User: The target is a DUF1795 domain-containing protein from Diaphorobacter.

Target sequence: MPSGVLKLEMPKGYTELSSAEIDTKFGRNGRKPLKAYGNAKRTSTVSVTWSEMKKSLSQSSLPELKEAMENVMPKLTPGLAFNDSNMVKIGARQWVLLDSTVPAIDTELRNVMYLSDMGGNMVGVNFNSTVQEFSSQQKAFETSAQTLKVD

Starting binder: MSEEELEKIDKKFDKELLKYKKSEQKIYAEYNIQLIQKMQNTIFDFIEYYQDDPEDEEKLLEELQKAFRKFMREARKDMLEEIKKLEKKK

Folding the sequences together gives this model.
């Protein structure tokens, strides 16, 4: 269970997926996001994840997390290619930015992932779209990400 | 089932999916989102298990990769079945 508060303003036109919608669309995947939002067609999404960390995560250990993610993401997802992997400052906090493209069924998908610590655990915000839609969504995703705040 | 048999099944699904690719793009979009979610979950599962200091990191990676490939096959199969149902209604 999360301890702390994550604040994020959604891109315009995105609505929250209901618990039932999450269960039917994502239930095969096992782990479900805490919350997910999508455009009307559900071809682009923003999701919020939380992961309990046995070794406490902190602002100072985020570079180690970034290096671990750089190493394992391509190994776990064949064809994944990074577009960017960086430490970024949003407000008063550092975030790990992991921007990748992955092969999918009829196209490639763009995943822009922001990770940081919250109460010693890991919080993640994931912006997803097809690569075809990403050019029209990119600015909205970046604007949304700049509103990230952990209290 | 052998790797050779699994490869034949994958190629058969790819061939069938190509027949319908452009006619059912809404279904493709739904399954593409499921793929991205499974990728994220696989990565987070690795991080969670890695913190328990696994004795064999390579074996953990292999197990998670195997689960991801199984998911892909099942998702493709389900997607093809959904497309075929819509074709029968037309």
């Amino acid at each position: 269970m999360p301890s702390g508060v994550l604040k994020l303003e959604m891109p315009k036109g995105y609505t929250e997926l209901s618990s039932a919608e999450i269960d039917t669309k994502f239930g095969r995947n096992g782990r479900k996001p805490l919350k997910a939002y999508g455009n009307a067609k559900r071809t682009s999404t923003v999701s919020v994840t939380w992961s309990e960390m046995k070794k406490s995560l902190s602002q100072s250990s985020l570079p180690e997390l970034k290096e671990a993610m750089e190493n394992v993401m391509p190994k776990l997802t064949p064809g994944l290619a990074f577009n960017d992997s960086n430490m970024v400052k949003i407000g008063a906090r550092q975030w790990v930015l992991l921007d990748s493209t992955v092969p999918a069924i009829d196209t490639e998908l763009r995943n822009v992932m922001y990770l940081s610590d919250m109460g010693g655990n890991m919080v993640g915000v994931n912006f997803n779209s097809t690569v075809q839609e990403f050019s029209s969504q990119q600015k909205a995703f970046e604007t949304s990400a700049q509103t990230l705040k952990v209290d | 089932m052998s790797e050779e048999e699994l490869e034949k099944i994958d190629k058969k699904f790819d061939k069938e999916l190509l027949k319908y690719k452009k006619s059912e793009q809404k279904i493709y979009a739904e399954y593409n989102i499921q793929l991205i979610q499974k990728m994220q979950n696989t990565i987070f599962d690795f991080i969670e298990y890695y913190q328990d200091d696994p004795e064999d990191e390579e074996k953990l990676l292999e197990e998670l990769q195997k689960a991801f490939r199984k998911f892909m096959r099942e998702a493709r199969k389900d997607m093809l079945e959904e497309i075929k149902k819509l074709e029968k209604k037309k």

Reply: Every structure and binding outcome here is a computer prediction, not a measurement.

User: The first candidate changes binder leucine 35 to proline, asparagine 41 to tyrosine and phenylalanine 71 to tyrosine. On the target, Leu35 touches Ala104, Asn41 hydrogen-bonds to the Asn29 and Arg31 backbones, and Phe71 meets Arg28 and Asn29. Does it lose affinity?

Reply: Yes, predicted affinity is lost, and no reliable pose emerges. Proline may distort the binder's first helix, though the replacements cannot be separated.

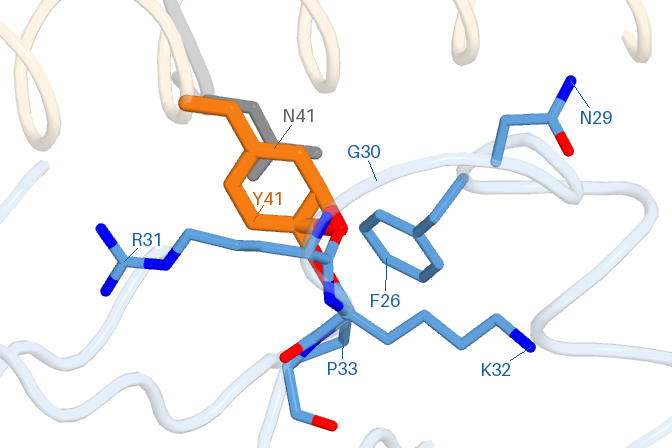
Asparagine 41 (gray) to tyrosine (orange), with target Asn29, Gly30 and Arg31 in blue. These views use one predicted model apiece and draw its polar contacts as dashes; only those that persist from model to model count as bonds in the text.

User: Next come lysine 21 to tyrosine, isoleucine 36 to alanine and phenylalanine 71 to valine. Lys21 grazes target Asp106, and Ile36 lies against target Leu109, Asn111 and Asn128. Where does this land relative to the baseline?

Reply: Below it in predicted binding, with no dependable placement. Smaller side chains at 36 and 71 probably sacrifice packing.

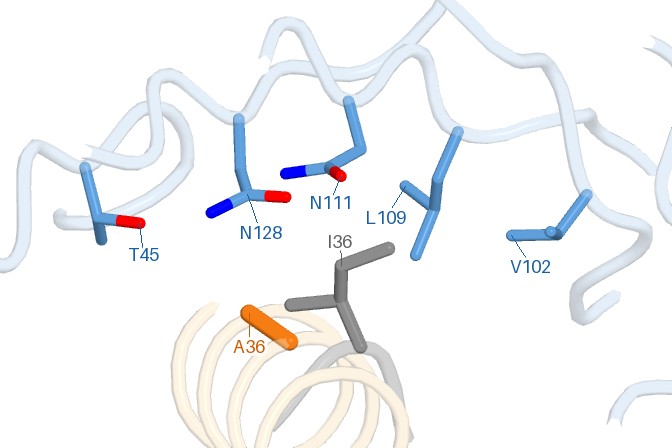
Isoleucine 36 to alanine, near target Leu109, Asn111 and Asn128.

User: Take leucine 17 to serine, glutamine 34 to aspartate and isoleucine 43 to valine. The originals respectively brush target Ile105, engage Lys25, Arg28 and Asn29, and touch Met69, Met73 and Leu76. Is binding more or less avid?

Reply: Less avid, the prediction suggests, and the pose is uncertain. Valine may underfill that hydrophobic patch, but either companion replacement could contribute.

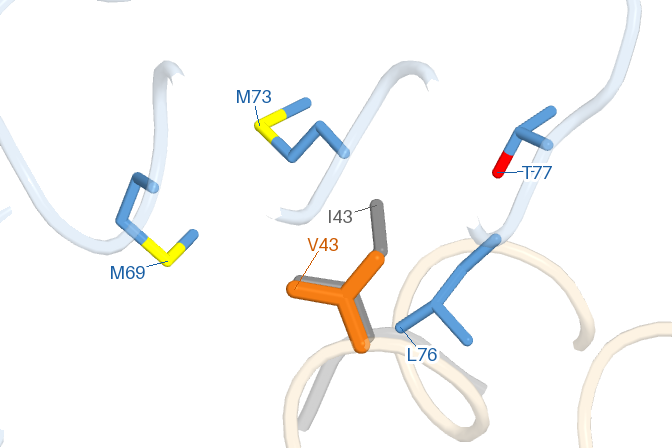
Isoleucine 43 to valine, beside target Met69, Met73 and Leu76.

User: Binder Gln37 touches target Phe26, while Glu74 scarcely reaches target Arg28. Is it true that glutamine 37 to asparagine with glutamate 74 to tryptophan leaves binding unaffected?

Reply: Yes, modelled binding is essentially unaffected. Asn37 adds a hydrogen bond to Phe26's backbone, and Trp74 stays peripheral. Contacts lost with target Arg28 may offset that bond.

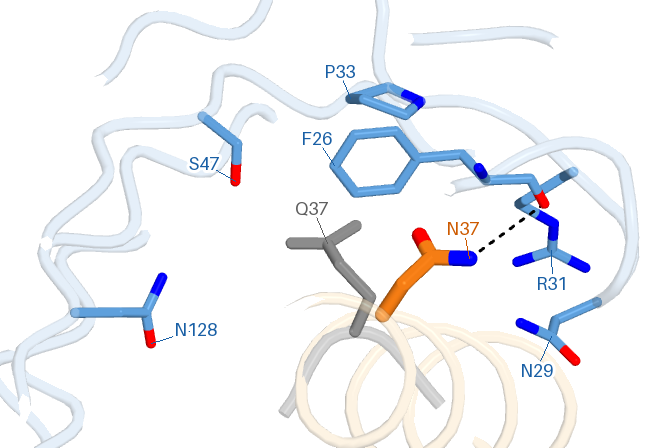
Glutamine 37 to asparagine, near target Phe26 and Asn29.

User: Does leucine 17 to valine, at the fringe of target Ile105, strengthen binding?

Reply: No, predicted binding stays about the same. Val17 now rests against Ile105, but this edge contact apparently adds little.

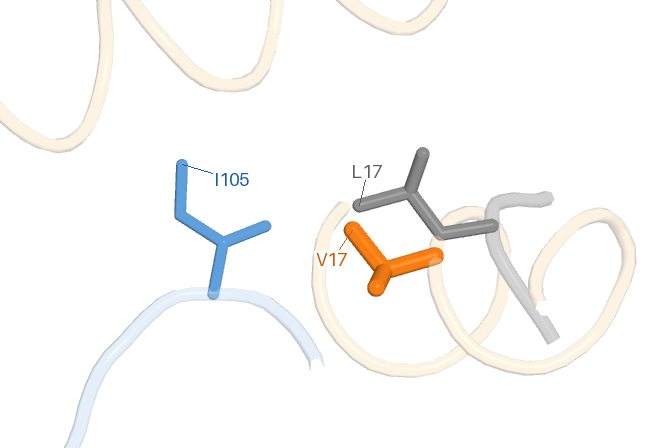
Leucine 17 to valine, beside target Ile105.

User: Consider isoleucine 33 to leucine with phenylalanine 44 to glutamate. Ile33 touches target Phe26, Thr43 and Thr45; Phe44 covers target Thr49, Met113, Leu115 and Met122. Claim: this binds better. Agree or disagree?

Reply: Disagree; it is predicted to be about equal. Leu33 keeps Phe26 and Thr45. Glu44 hydrogen-bonds to Thr49, perhaps compensating for the lost ring.

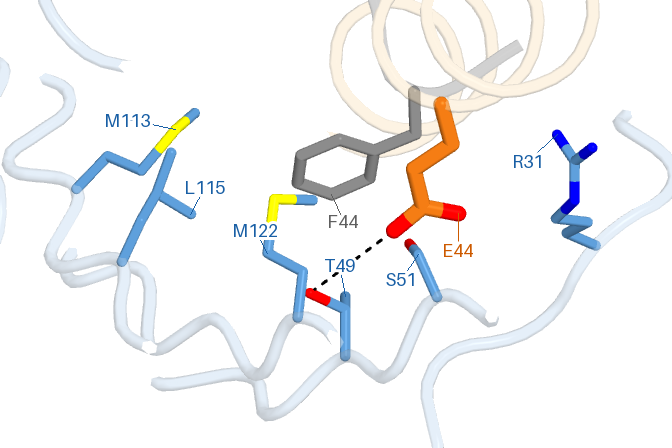
Phenylalanine 44 to glutamate, with target Thr49, Met113 and Met122.

User: Now tyrosine 28 to asparagine, methionine 39 to aspartate and asparagine 41 to aspartate. Tyr28 contacts target Ile105 and Asp106, Met39 target Thr77, Val102 and Asn111, and Asn41 the target's Arg31 loop. Is affinity lost?

Reply: Yes, computed affinity falls, without a convincing pose. Burying a charge in methionine's place is a plausible cause.

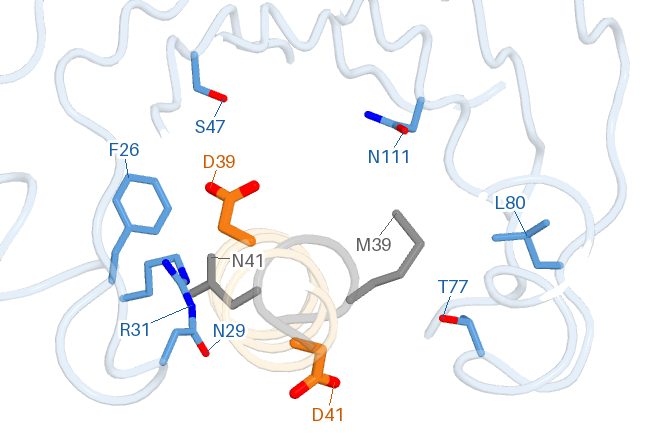
Methionine 39 to aspartate and asparagine 41 to aspartate, laid onto the earlier pose near target Arg31, Thr77 and Asn111.

User: Where does isoleucine 33 to glutamine with leucine 64 to alanine land against the baseline? Ile33 sits by target Phe26, Thr43 and Thr45, and Leu64, in the second helix, touches target Leu76.

Reply: On par in predicted binding, so the starting design remains the baseline. Gln33 hydrogen-bonds to Thr45 and the Thr43 backbone, possibly balancing Ala64's much fainter contact with Leu76.

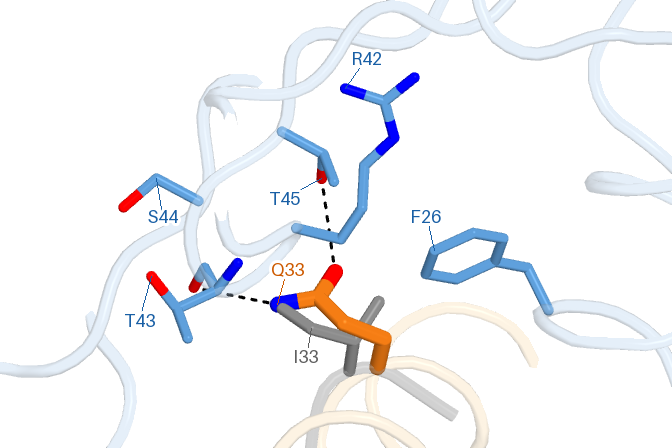
Isoleucine 33 to glutamine, near target Phe26, Thr43 and Thr45.

User: Binder Ile47 touches target Met53 and Met69, and Phe68 touches target Thr77 and Pro78. After isoleucine 47 to leucine and phenylalanine 68 to tyrosine, is binding more or less avid?

Reply: More avid, the prediction suggests, and both replacements enter the baseline. Leu47 keeps only Met69, while Tyr68 retains both partners, so the contacts do not explain the gain.

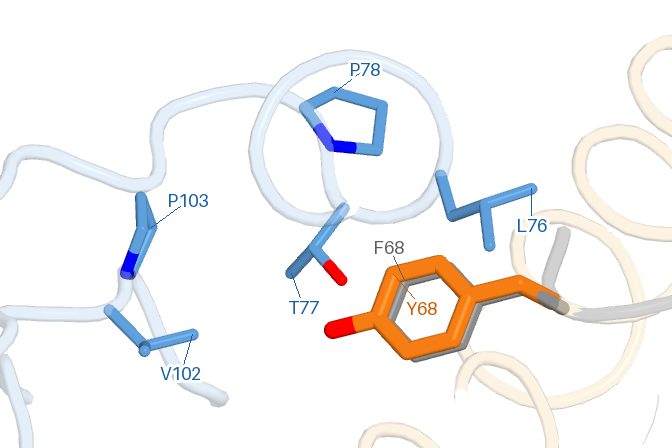
Phenylalanine 68 to tyrosine, beside target Thr77 and Pro78.

User: Next are leucine 35 to glutamine, isoleucine 36 to serine and arginine 76 to tyrosine. On the target, Leu35 meets Ala104, Ile36 meets Leu109 and Asn128, and Arg76 meets Ile105. Is it true that binding is unaffected?

Reply: No, predicted binding drops sharply, and the binder cannot be placed with confidence. Polar side chains at 35 and 36 probably suit this largely nonpolar surface poorly.

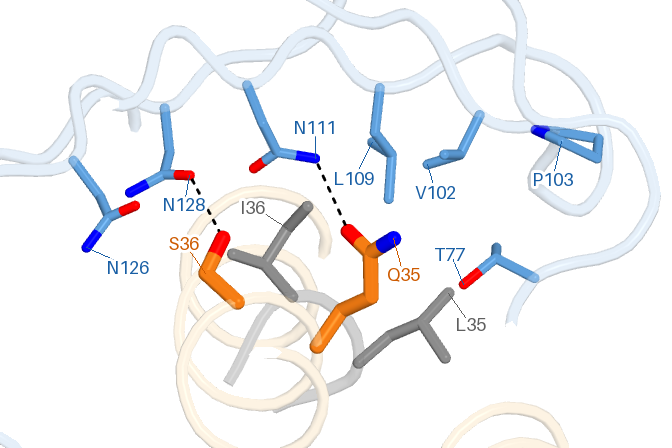
Isoleucine 36 to serine and leucine 35 to glutamine, near target Val102, Leu109 and Asn128.

User: Binder Ile43 currently touches target Met69 and Met73. Does isoleucine 43 to tyrosine strengthen binding?

Reply: Yes, it strengthens predicted binding and joins the baseline. Tyr43 keeps both methionines, adds target Leu76, Thr77 and Met113, and hydrogen-bonds to Thr77. The ring likely fills the hydrophobic pocket better while its hydroxyl finds a polar partner.

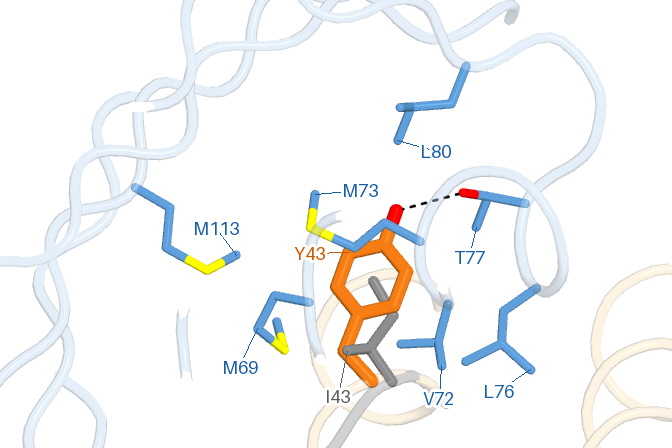
Isoleucine 43 to tyrosine, among target Met69, Met73, Thr77 and Met113.

User: Take glutamate 48 to glutamine, leucine 64 to alanine and glutamine 65 to threonine. On the target, Glu48 salt-bridges Arg31, Leu64 touches Leu76, and Gln65 touches Pro78 and hydrogen-bonds to the Lys75 backbone. Claim: this beats the baseline. Agree or disagree?

Reply: Disagree; it is predicted to bind far worse. Gln48 trades the salt bridge for a hydrogen bond to target Glu52's backbone, and Ala64 and Thr65 hardly reach the target. Since an earlier candidate tolerates Ala64, the losses at 48 and 65 are likelier causes.

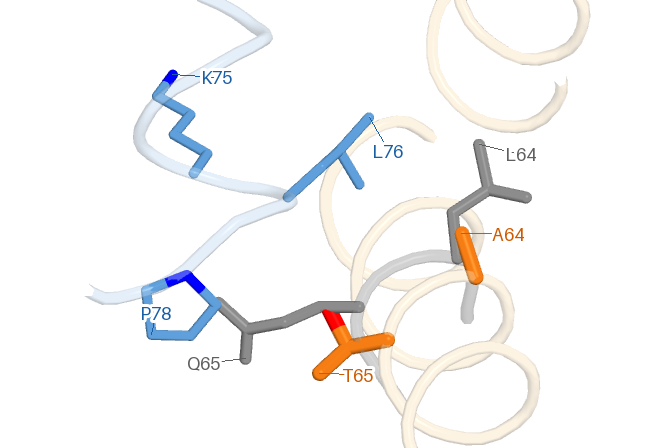
Glutamine 65 to threonine and leucine 64 to alanine, by target Lys75, Leu76 and Pro78.

User: Binder Asn41 hydrogen-bonds to target Arg31's backbone, and Phe44 touches target Arg31, Thr49 and Met122. Does asparagine 41 to aspartate with phenylalanine 44 to tyrosine lose affinity?

Reply: No, computed affinity is preserved, and the baseline stands. Asp41 keeps the backbone bond, and Tyr44 adds a hydrogen bond to Thr49. Packing changes little, which may explain the tie.

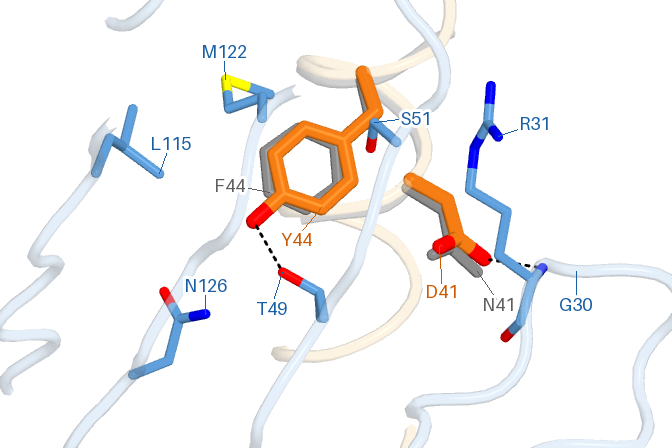
Phenylalanine 44 to tyrosine and asparagine 41 to aspartate, with target Arg31, Thr49 and Met122.

User: Now phenylalanine 44 to tyrosine comes with leucine 61 to threonine and glutamine 65 to asparagine. Leu61 touches target Val72 and Leu76; Phe44 and Gln65 have the contacts already described. Where does this land?

Reply: Far above the baseline in predicted binding, and all three carry forward. Tyr44 adds target Met113, Leu115 and Gly124 and hydrogen-bonds to Asn126. Thr61 adds target Lys75, and Asn65 bonds to the target backbone at both Lys75 and Leu76. Tyr44 brings no gain alongside Asp41, so the benefit may come from its different seating, the second-helix replacements, or both.

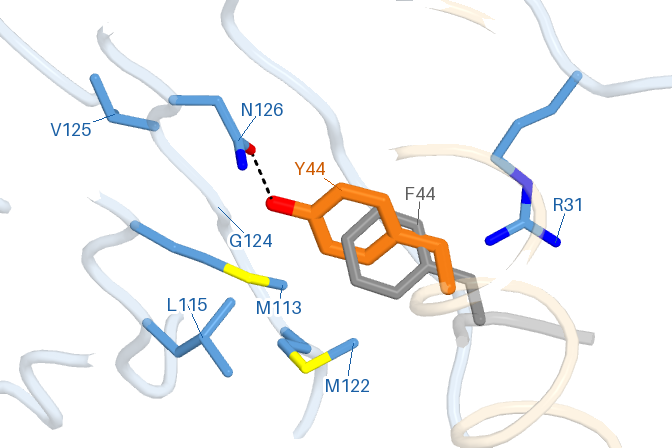
Phenylalanine 44 to tyrosine, against target Met113, Leu115, Gly124 and Asn126.

User: Consider isoleucine 36 to valine, glutamine 40 to glutamate and phenylalanine 71 to glycine. On the target, Ile36 touches Leu109 and Asn128, Gln40 hydrogen-bonds to Ser47 and Asn128, and Phe71 meets Phe26. Is binding more or less avid?

Reply: Far less avid, by prediction. Val36 loses Leu109, Glu40 loses the Ser47 bond, and Gly71 makes no lasting contact. Reduced packing, a partly buried charge and a helix loosened by glycine could all contribute.

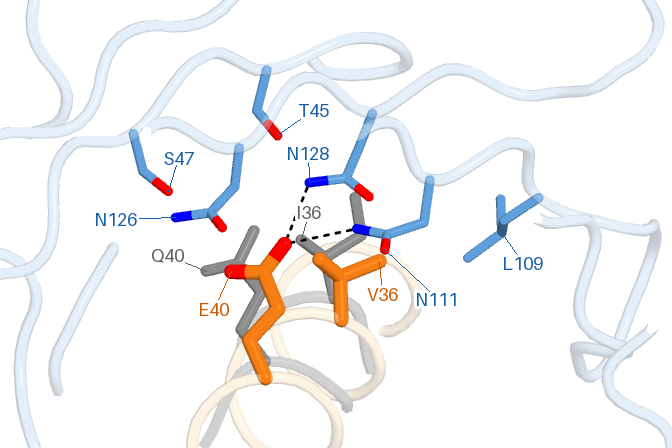
Glutamine 40 to glutamate and isoleucine 36 to valine, near target Ser47, Leu109 and Asn128.

User: Which design is best overall?

Reply: The one carrying Tyr43, Tyr44, Leu47, Thr61, Asn65 and Tyr68. It is predicted to bind far better than the start, with a confidently modelled interface.

Final binder: MSEEELEKIDKKFDKELLKYKKSEQKIYAEYNIQLIQKMQNTYYDFLEYYQDDPEDEEKLTEELNKAYRKFMREARKDMLEEIKKLEKKK

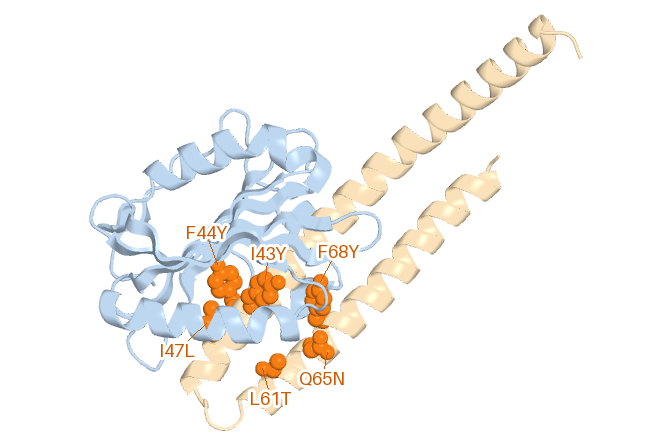
The final complex, with the target pale blue, the binder pale orange and the replaced side chains as orange spheres.

User: What does this target want from a binder?

Reply: The predictions favor a first helix with large side chains that combine packing with hydrogen bonds. Tyr43 is the clearest case, filling the pocket by target Met69 and Met73 while bonding to Thr77. Tyr44 covers the target's strands, although glutamate is tolerated there in one pairing. Around them, the favored binder has hydrophobic Ile36, Met39 and Leu47, neutral Gln40 for target Ser47 and Asn128, and acidic Asp45 and Glu48 for target Arg31.

On the second helix, they favor Thr61, Asn65 and Tyr68 along target Lys75 to Pro78, with the amide at 65 reaching the backbone, though each gain comes in a combination.

They disfavor candidates that shrink binder Ile36, Ile43 or Phe71, put proline or glutamine at 35, add acids at 39 or 40, or remove the Glu48 salt bridge together with the backbone bond from 65. These warnings all rest on grouped replacements, so each one's share is uncertain.